User: The target is the archaeal molybdenum cofactor biosynthesis protein MoaE.

Target sequence: MPTAPSSFEVIVDTPATRLNPDALLQRLPVDGVGAVVSFVGLTRGKEGDSNVLRLEFDAWQEELPKVLHALASQAAETYGLRAVVIAHRTGSVEPEEPIVAIHVGSAHRAAAFDACRWLIDELKQQAPLWKKEVTDHGATWKAGLG

Starting minibinder: LSYMDRLMEIHFAVLEVASGLKDLKEKIAVLEIGRNFMEQEAREAKDPEEKQIIQKMANVFNYLTRRAKKELANQ

Reply: All structures and outcomes here are computed predictions, and no binding has been measured.

User: The first trial is Q40E, in the binder's second helix. What does it do?

Reply: It is predicted to be harmless, with no real gain. Neither glutamine nor glutamate keeps in touch with the target, so the added charge has no evident partner there. The starting design remains the parent, the running best on which each trial builds.

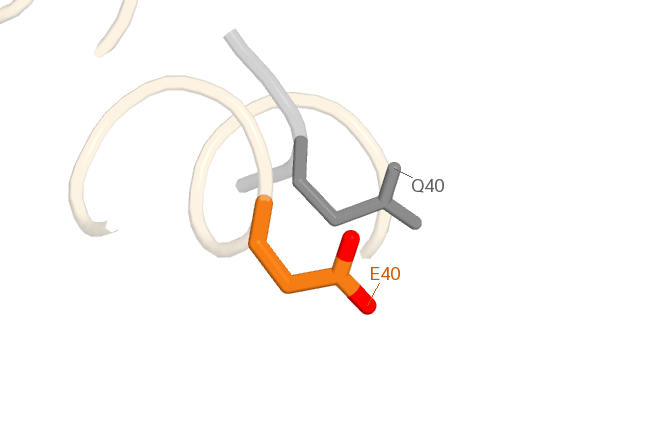
Q40E has no target residue near enough to draw; close-ups show the old side chain in gray, the new one in orange and target residues in blue. Here and below, any dashes link polar atoms that lie close in one sampled model; the text goes by what most predictions agree on, which may be fewer bonds.

User: What about I53Y/K56L, in the third helix?

Reply: Predicted affinity is far lower. In the parent, I53 nestles against the target's W141, K142 and A143. The binder's K56 hydrogen-bonds to the backbone of target K124, A127 and L129, and lies along K124, Q125 and W130. Leucine's side chain cannot make those bonds, but the variant has no reliable placement, and either substitution could be responsible.

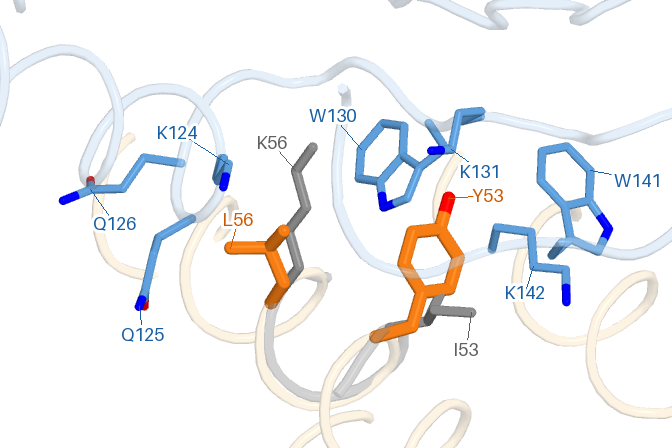
I53Y/K56L, laid onto the parent's pose, near target K124, Q125, W130 and W141.

User: And I53Y alone?

Reply: This is expected to hurt, though less than the pair, which suggests that K56L adds damage of its own. The binding pose is again uncertain. A tyrosine ring may be too bulky for the spot isoleucine fills beside target W141, K142 and A143.

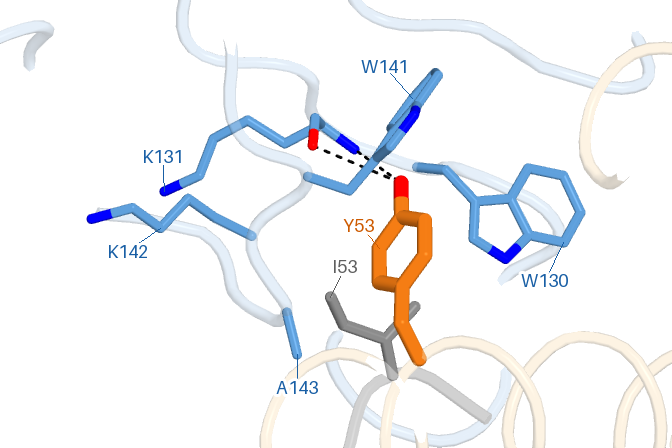
I53Y near target W130, W141, K142 and A143.

User: How does L15D/S19Y fare, in the first helix?

Reply: Predicted affinity is about the same. Both positions touch the target's W60 before and after, and Y19 also reaches target E62. This edge of the interface seems tolerant, although a loss from one substitution could mask a gain from the other. The pair is not kept.

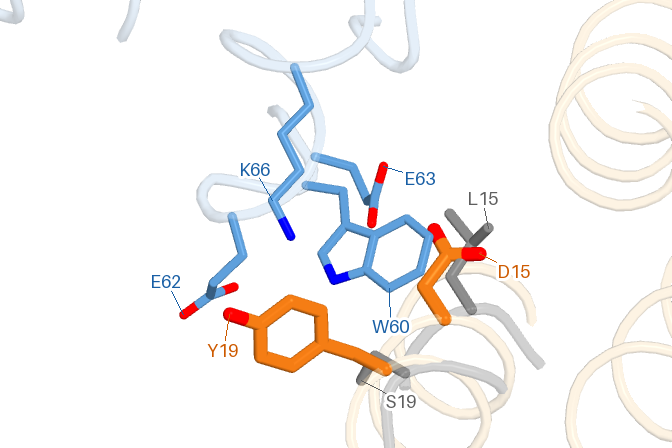
L15D/S19Y beside target W60, E62, E63 and K66.

User: What happens with R6E, in the same helix?

Reply: The charge reversal is computed to be neutral. Neither side chain has a lasting contact with the target, which probably explains the indifference. The parent keeps R6.

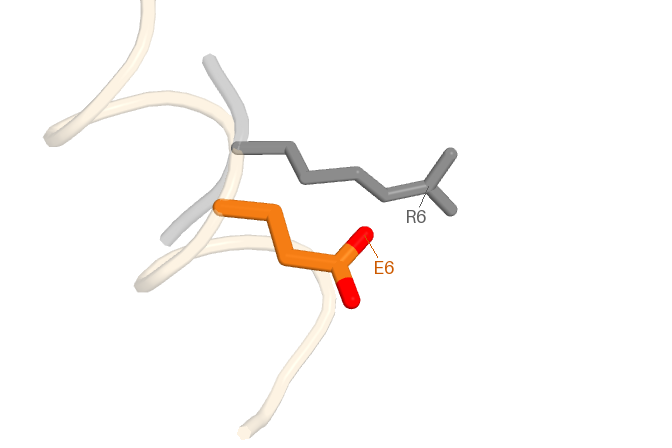
R6E, with no target residue near enough to draw.

User: And M8W, a little further along?

Reply: It is predicted to be harmful. The binder's M8 rests against the target's W130 and W141, where a slender, flexible side chain can adapt to both rings. A rigid tryptophan may crowd them, though the variant cannot be placed well enough to tell.

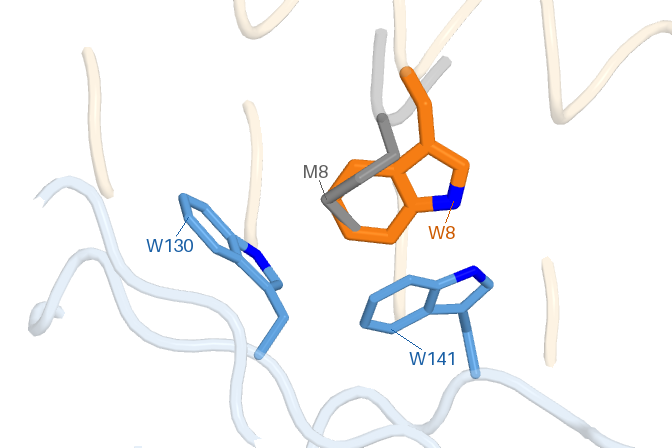
M8W beside target W130 and W141.

User: What does I53E/Y63M do, in the third helix?

Reply: The pair is computed to be strongly unfavorable, and no dependable pose emerges. Glutamate puts a charge where the binder's I53 offers a nonpolar surface to target W141, K142 and A143. Methionine replaces the ring that leans on target V67. Burying a charge is a plausible cost, but this trial cannot separate the substitutions.

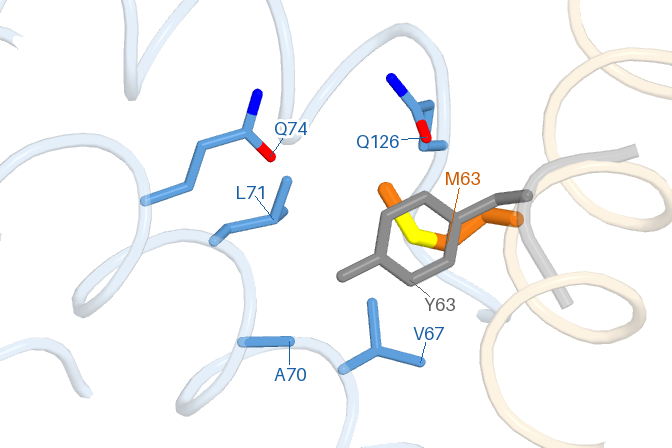
The Y63M substitution near target V67, A70, L71 and Q126.

User: How about R67K, later in that helix?

Reply: Predicted affinity holds steady. Lysine forms the same salt bridge to the target's E63 as arginine does, so either positive side chain appears to serve. The parent is unchanged.

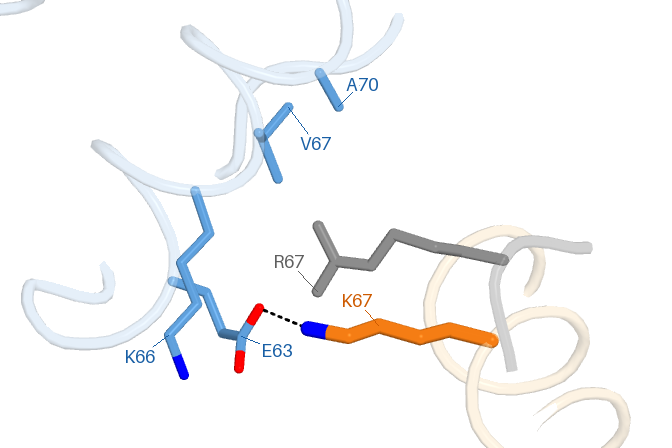
R67K near target E63, K66 and V67.

User: What of M4W, near the binder's N-terminus?

Reply: It is expected to hurt. The binder's M4 only grazes the target's W141, and with tryptophan the pose becomes uncertain. So light a contact does little to explain the loss.

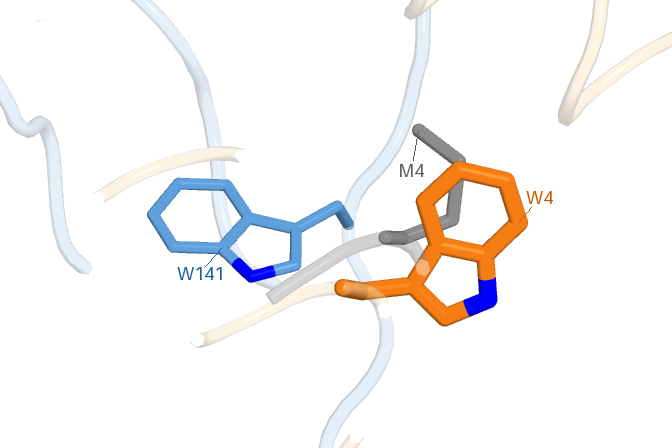
M4W beside target W141.

User: And Y63F, back in the third helix?

Reply: Predicted affinity is much lower, and the binder has no convincing placement. Only a hydroxyl is removed, yet in the parent Y63 simply lies against target V67, with no hydrogen bond to the target. The contacts do not account for this result.

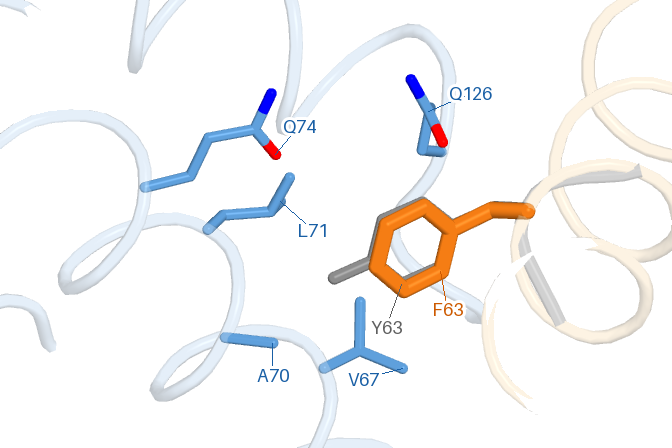
Y63F, laid onto the parent's pose, near target V67, A70, Q74 and Q126.

User: What does D5M do, in the first helix?

Reply: It is computed to be unfavorable. The binder's D5 forms a salt bridge with target K132 and a hydrogen bond to target W141. Methionine has no charge and is a poor hydrogen-bond partner, which likely explains the loss, although its pose is unresolved.

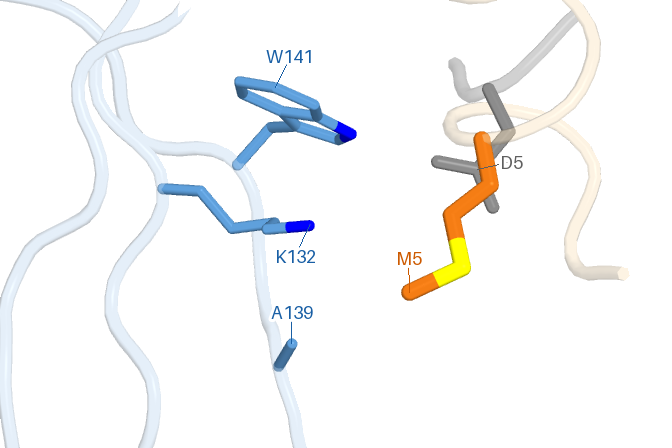
D5M near target K132, A139 and W141.

User: How does V60F/Y63M fare, in the third helix?

Reply: The pair is predicted to be helpful, and it becomes the new parent. The binder's V60 touches target Q126, P128 and W130. F60 retains P128 and W130, gives up Q126 and extends to the target's W60 and E63. Meanwhile, M63 lacks the tyrosine's steady contact with target V67, and the binder's K56 no longer rests on target K124 and Q125. The larger ring plausibly fills the space among the tryptophans and proline better, but neither substitution is tested alone.

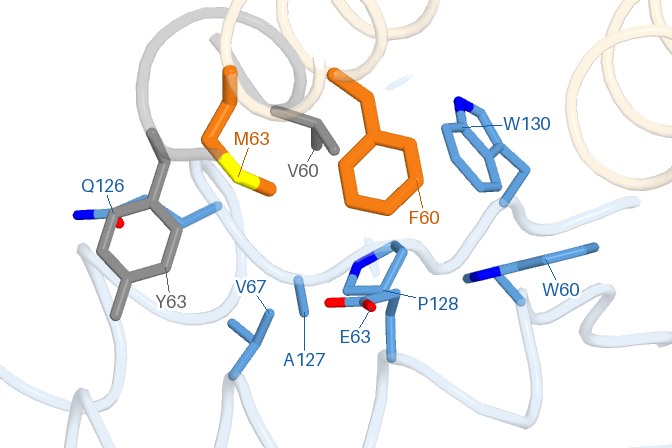
V60F/Y63M among target W60, E63, V67, P128 and W130.

User: What about F12I/F60V on that parent?

Reply: Predicted affinity is lower. The binder's F12 spreads over target D58, A59, W60 and W130, whereas I12 just brushes D58. V60 still meets target P128 and W130 but falls short of W60 and E63. Elsewhere, the binder's S19 gains a hydrogen bond to target E62, K56 meets target Q125 and M63 meets target V67, without making up the difference. Lost aromatic coverage is the likely cause, though each ring's share is unknown. Both phenylalanines stay.

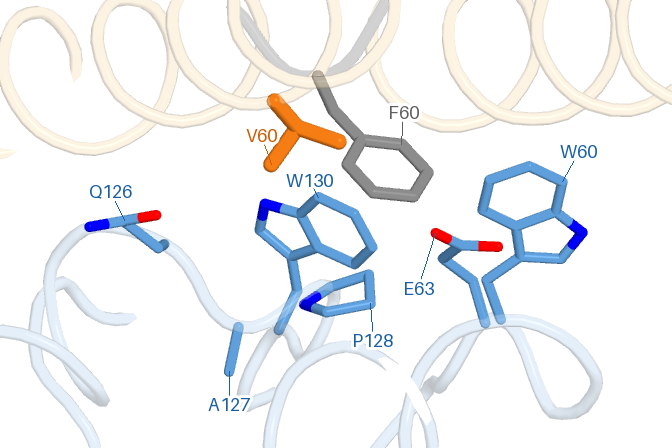
The F60V substitution near target W60, E63, P128 and W130.

User: And D5Y/E49D, in the first and third helices?

Reply: This is expected to hurt badly, and the variant cannot be positioned with confidence. Tyrosine removes the charge that pairs the binder's D5 with target K132. The binder's E49 lies along target K142 and A143 and hydrogen-bonds to the A143 backbone, which a shorter aspartate may not reach. Either or both could matter.

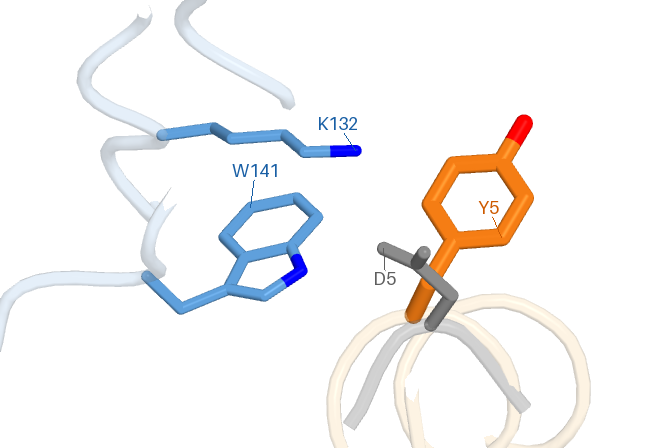
The D5Y substitution, laid onto the parent's pose, beside target K132 and W141.

User: What does H11L do, in the first helix?

Reply: Predicted affinity is far higher, so the new parent carries H11L along with V60F/Y63M. Histidine and leucine both sit against the target's W130, and the binder's E16 now also touches target W60. The contacts change little for so large a gain. Leucine may make a better nonpolar cover for the tryptophan, with no polar atoms to bury, and its greater liking for helices may steady the binder.

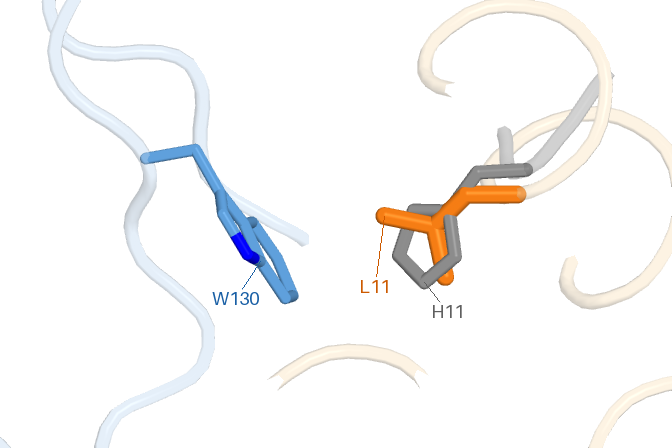
H11L beside target W130.

User: How about L21I, in the loop after that helix?

Reply: It is predicted to be harmless but no improvement. Neither of these similar side chains engages the target steadily, and L21 stays.

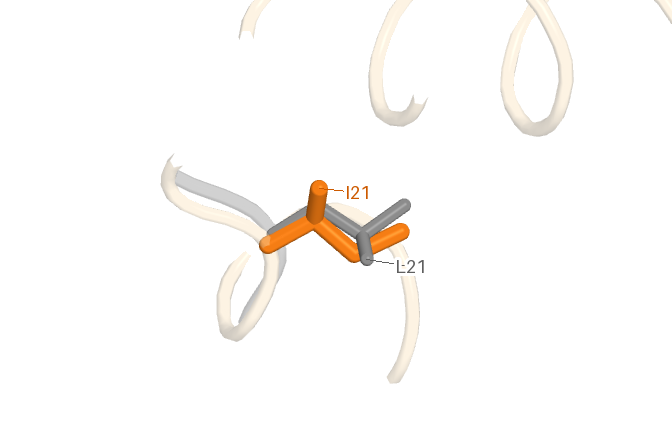
L21I, with no target residue near enough to draw.

User: What happens with D5Y by itself?

Reply: It is computed to be highly unfavorable. Y5 lies against target K132 and W141 and hydrogen-bonds to K132, but aspartate's salt bridge to K132 and hydrogen bond to W141 are gone. The binder's E16 and S19 also lose touch with target W60, and its L64 with target E63. Together with D5M, this suggests that nonpolar contact cannot replace the short acidic side chain. D5Y could thus explain the earlier D5Y/E49D result, leaving the effect of E49D open.

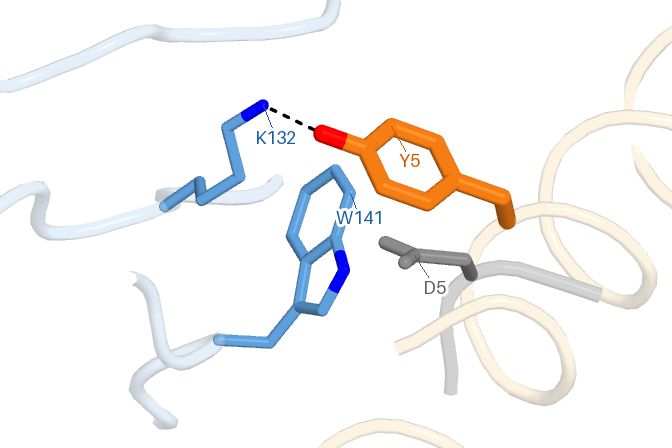
D5Y beside target K132 and W141.

User: And I53V, in the third helix?

Reply: The substitution is expected to hurt. Valine touches the same target residues, W141, K142 and A143. The binder's F60 picks up target W130, which it does not steadily touch in this parent, while S19 loses target W60. Being a carbon smaller, valine probably fills the site less snugly. With tyrosine also unfavorable, the site seems to suit isoleucine's size, and I53 stays.

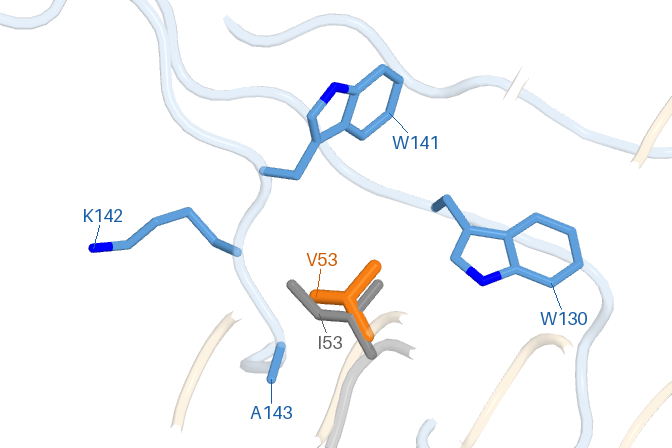
I53V near target W130, W141, K142 and A143.

User: Which design is best overall, and what does this target want from a binder?

Reply: The best carries H11L/V60F/Y63M. Its predicted affinity is far higher than the starting design's, and its interface is modelled with confidence.

Final sequence: LSYMDRLMEILFAVLEVASGLKDLKEKIAVLEIGRNFMEQEAREAKDPEEKQIIQKMANFFNMLTRRAKKELANQ

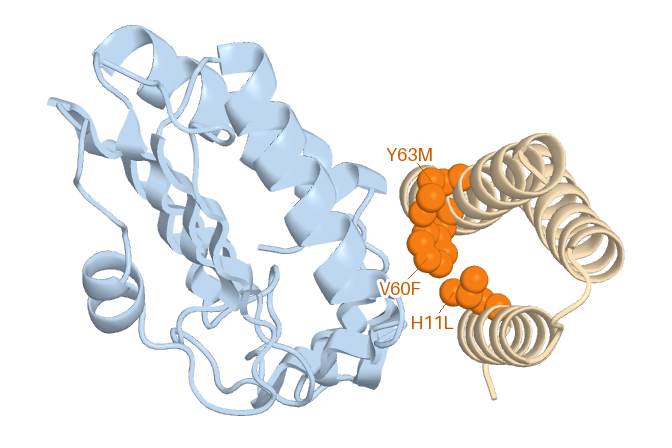
The final complex, with the target in pale blue, the binder in pale orange and the side chains that differ from the start as orange spheres.

The predictions favor well-fitted nonpolar side chains from the first and third helices over the target's W60, W130 and W141. The binder's M8, L11, F12 and M57 cover target W130, with leucine clearly preferred to histidine at 11. Its F12 and F60 both meet target W60, and its I53 fits against target W141, K142 and A143. The support for F12, F60 and M63 comes only from paired substitutions.

Around that core, the predictions favor polar anchors: an aspartate at binder position 5 for target K132 and W141, and a lysine at 56 for the backbone of target K124, A127 and L129. Arginine or lysine at binder position 67 pairs with target E63. The binder's E49 bonds to the target's A143 backbone, though its importance is not isolated.

The predictions argue against tryptophan at binder positions 4 and 8, tyrosine or valine at 53, and methionine or tyrosine at 5. They also disfavor Y63F in the starting design, for reasons that remain unclear. The substitutions at 6, 21 and 40, which make no steady target contact, and the pair at 15 and 19 leave predicted affinity about where it is.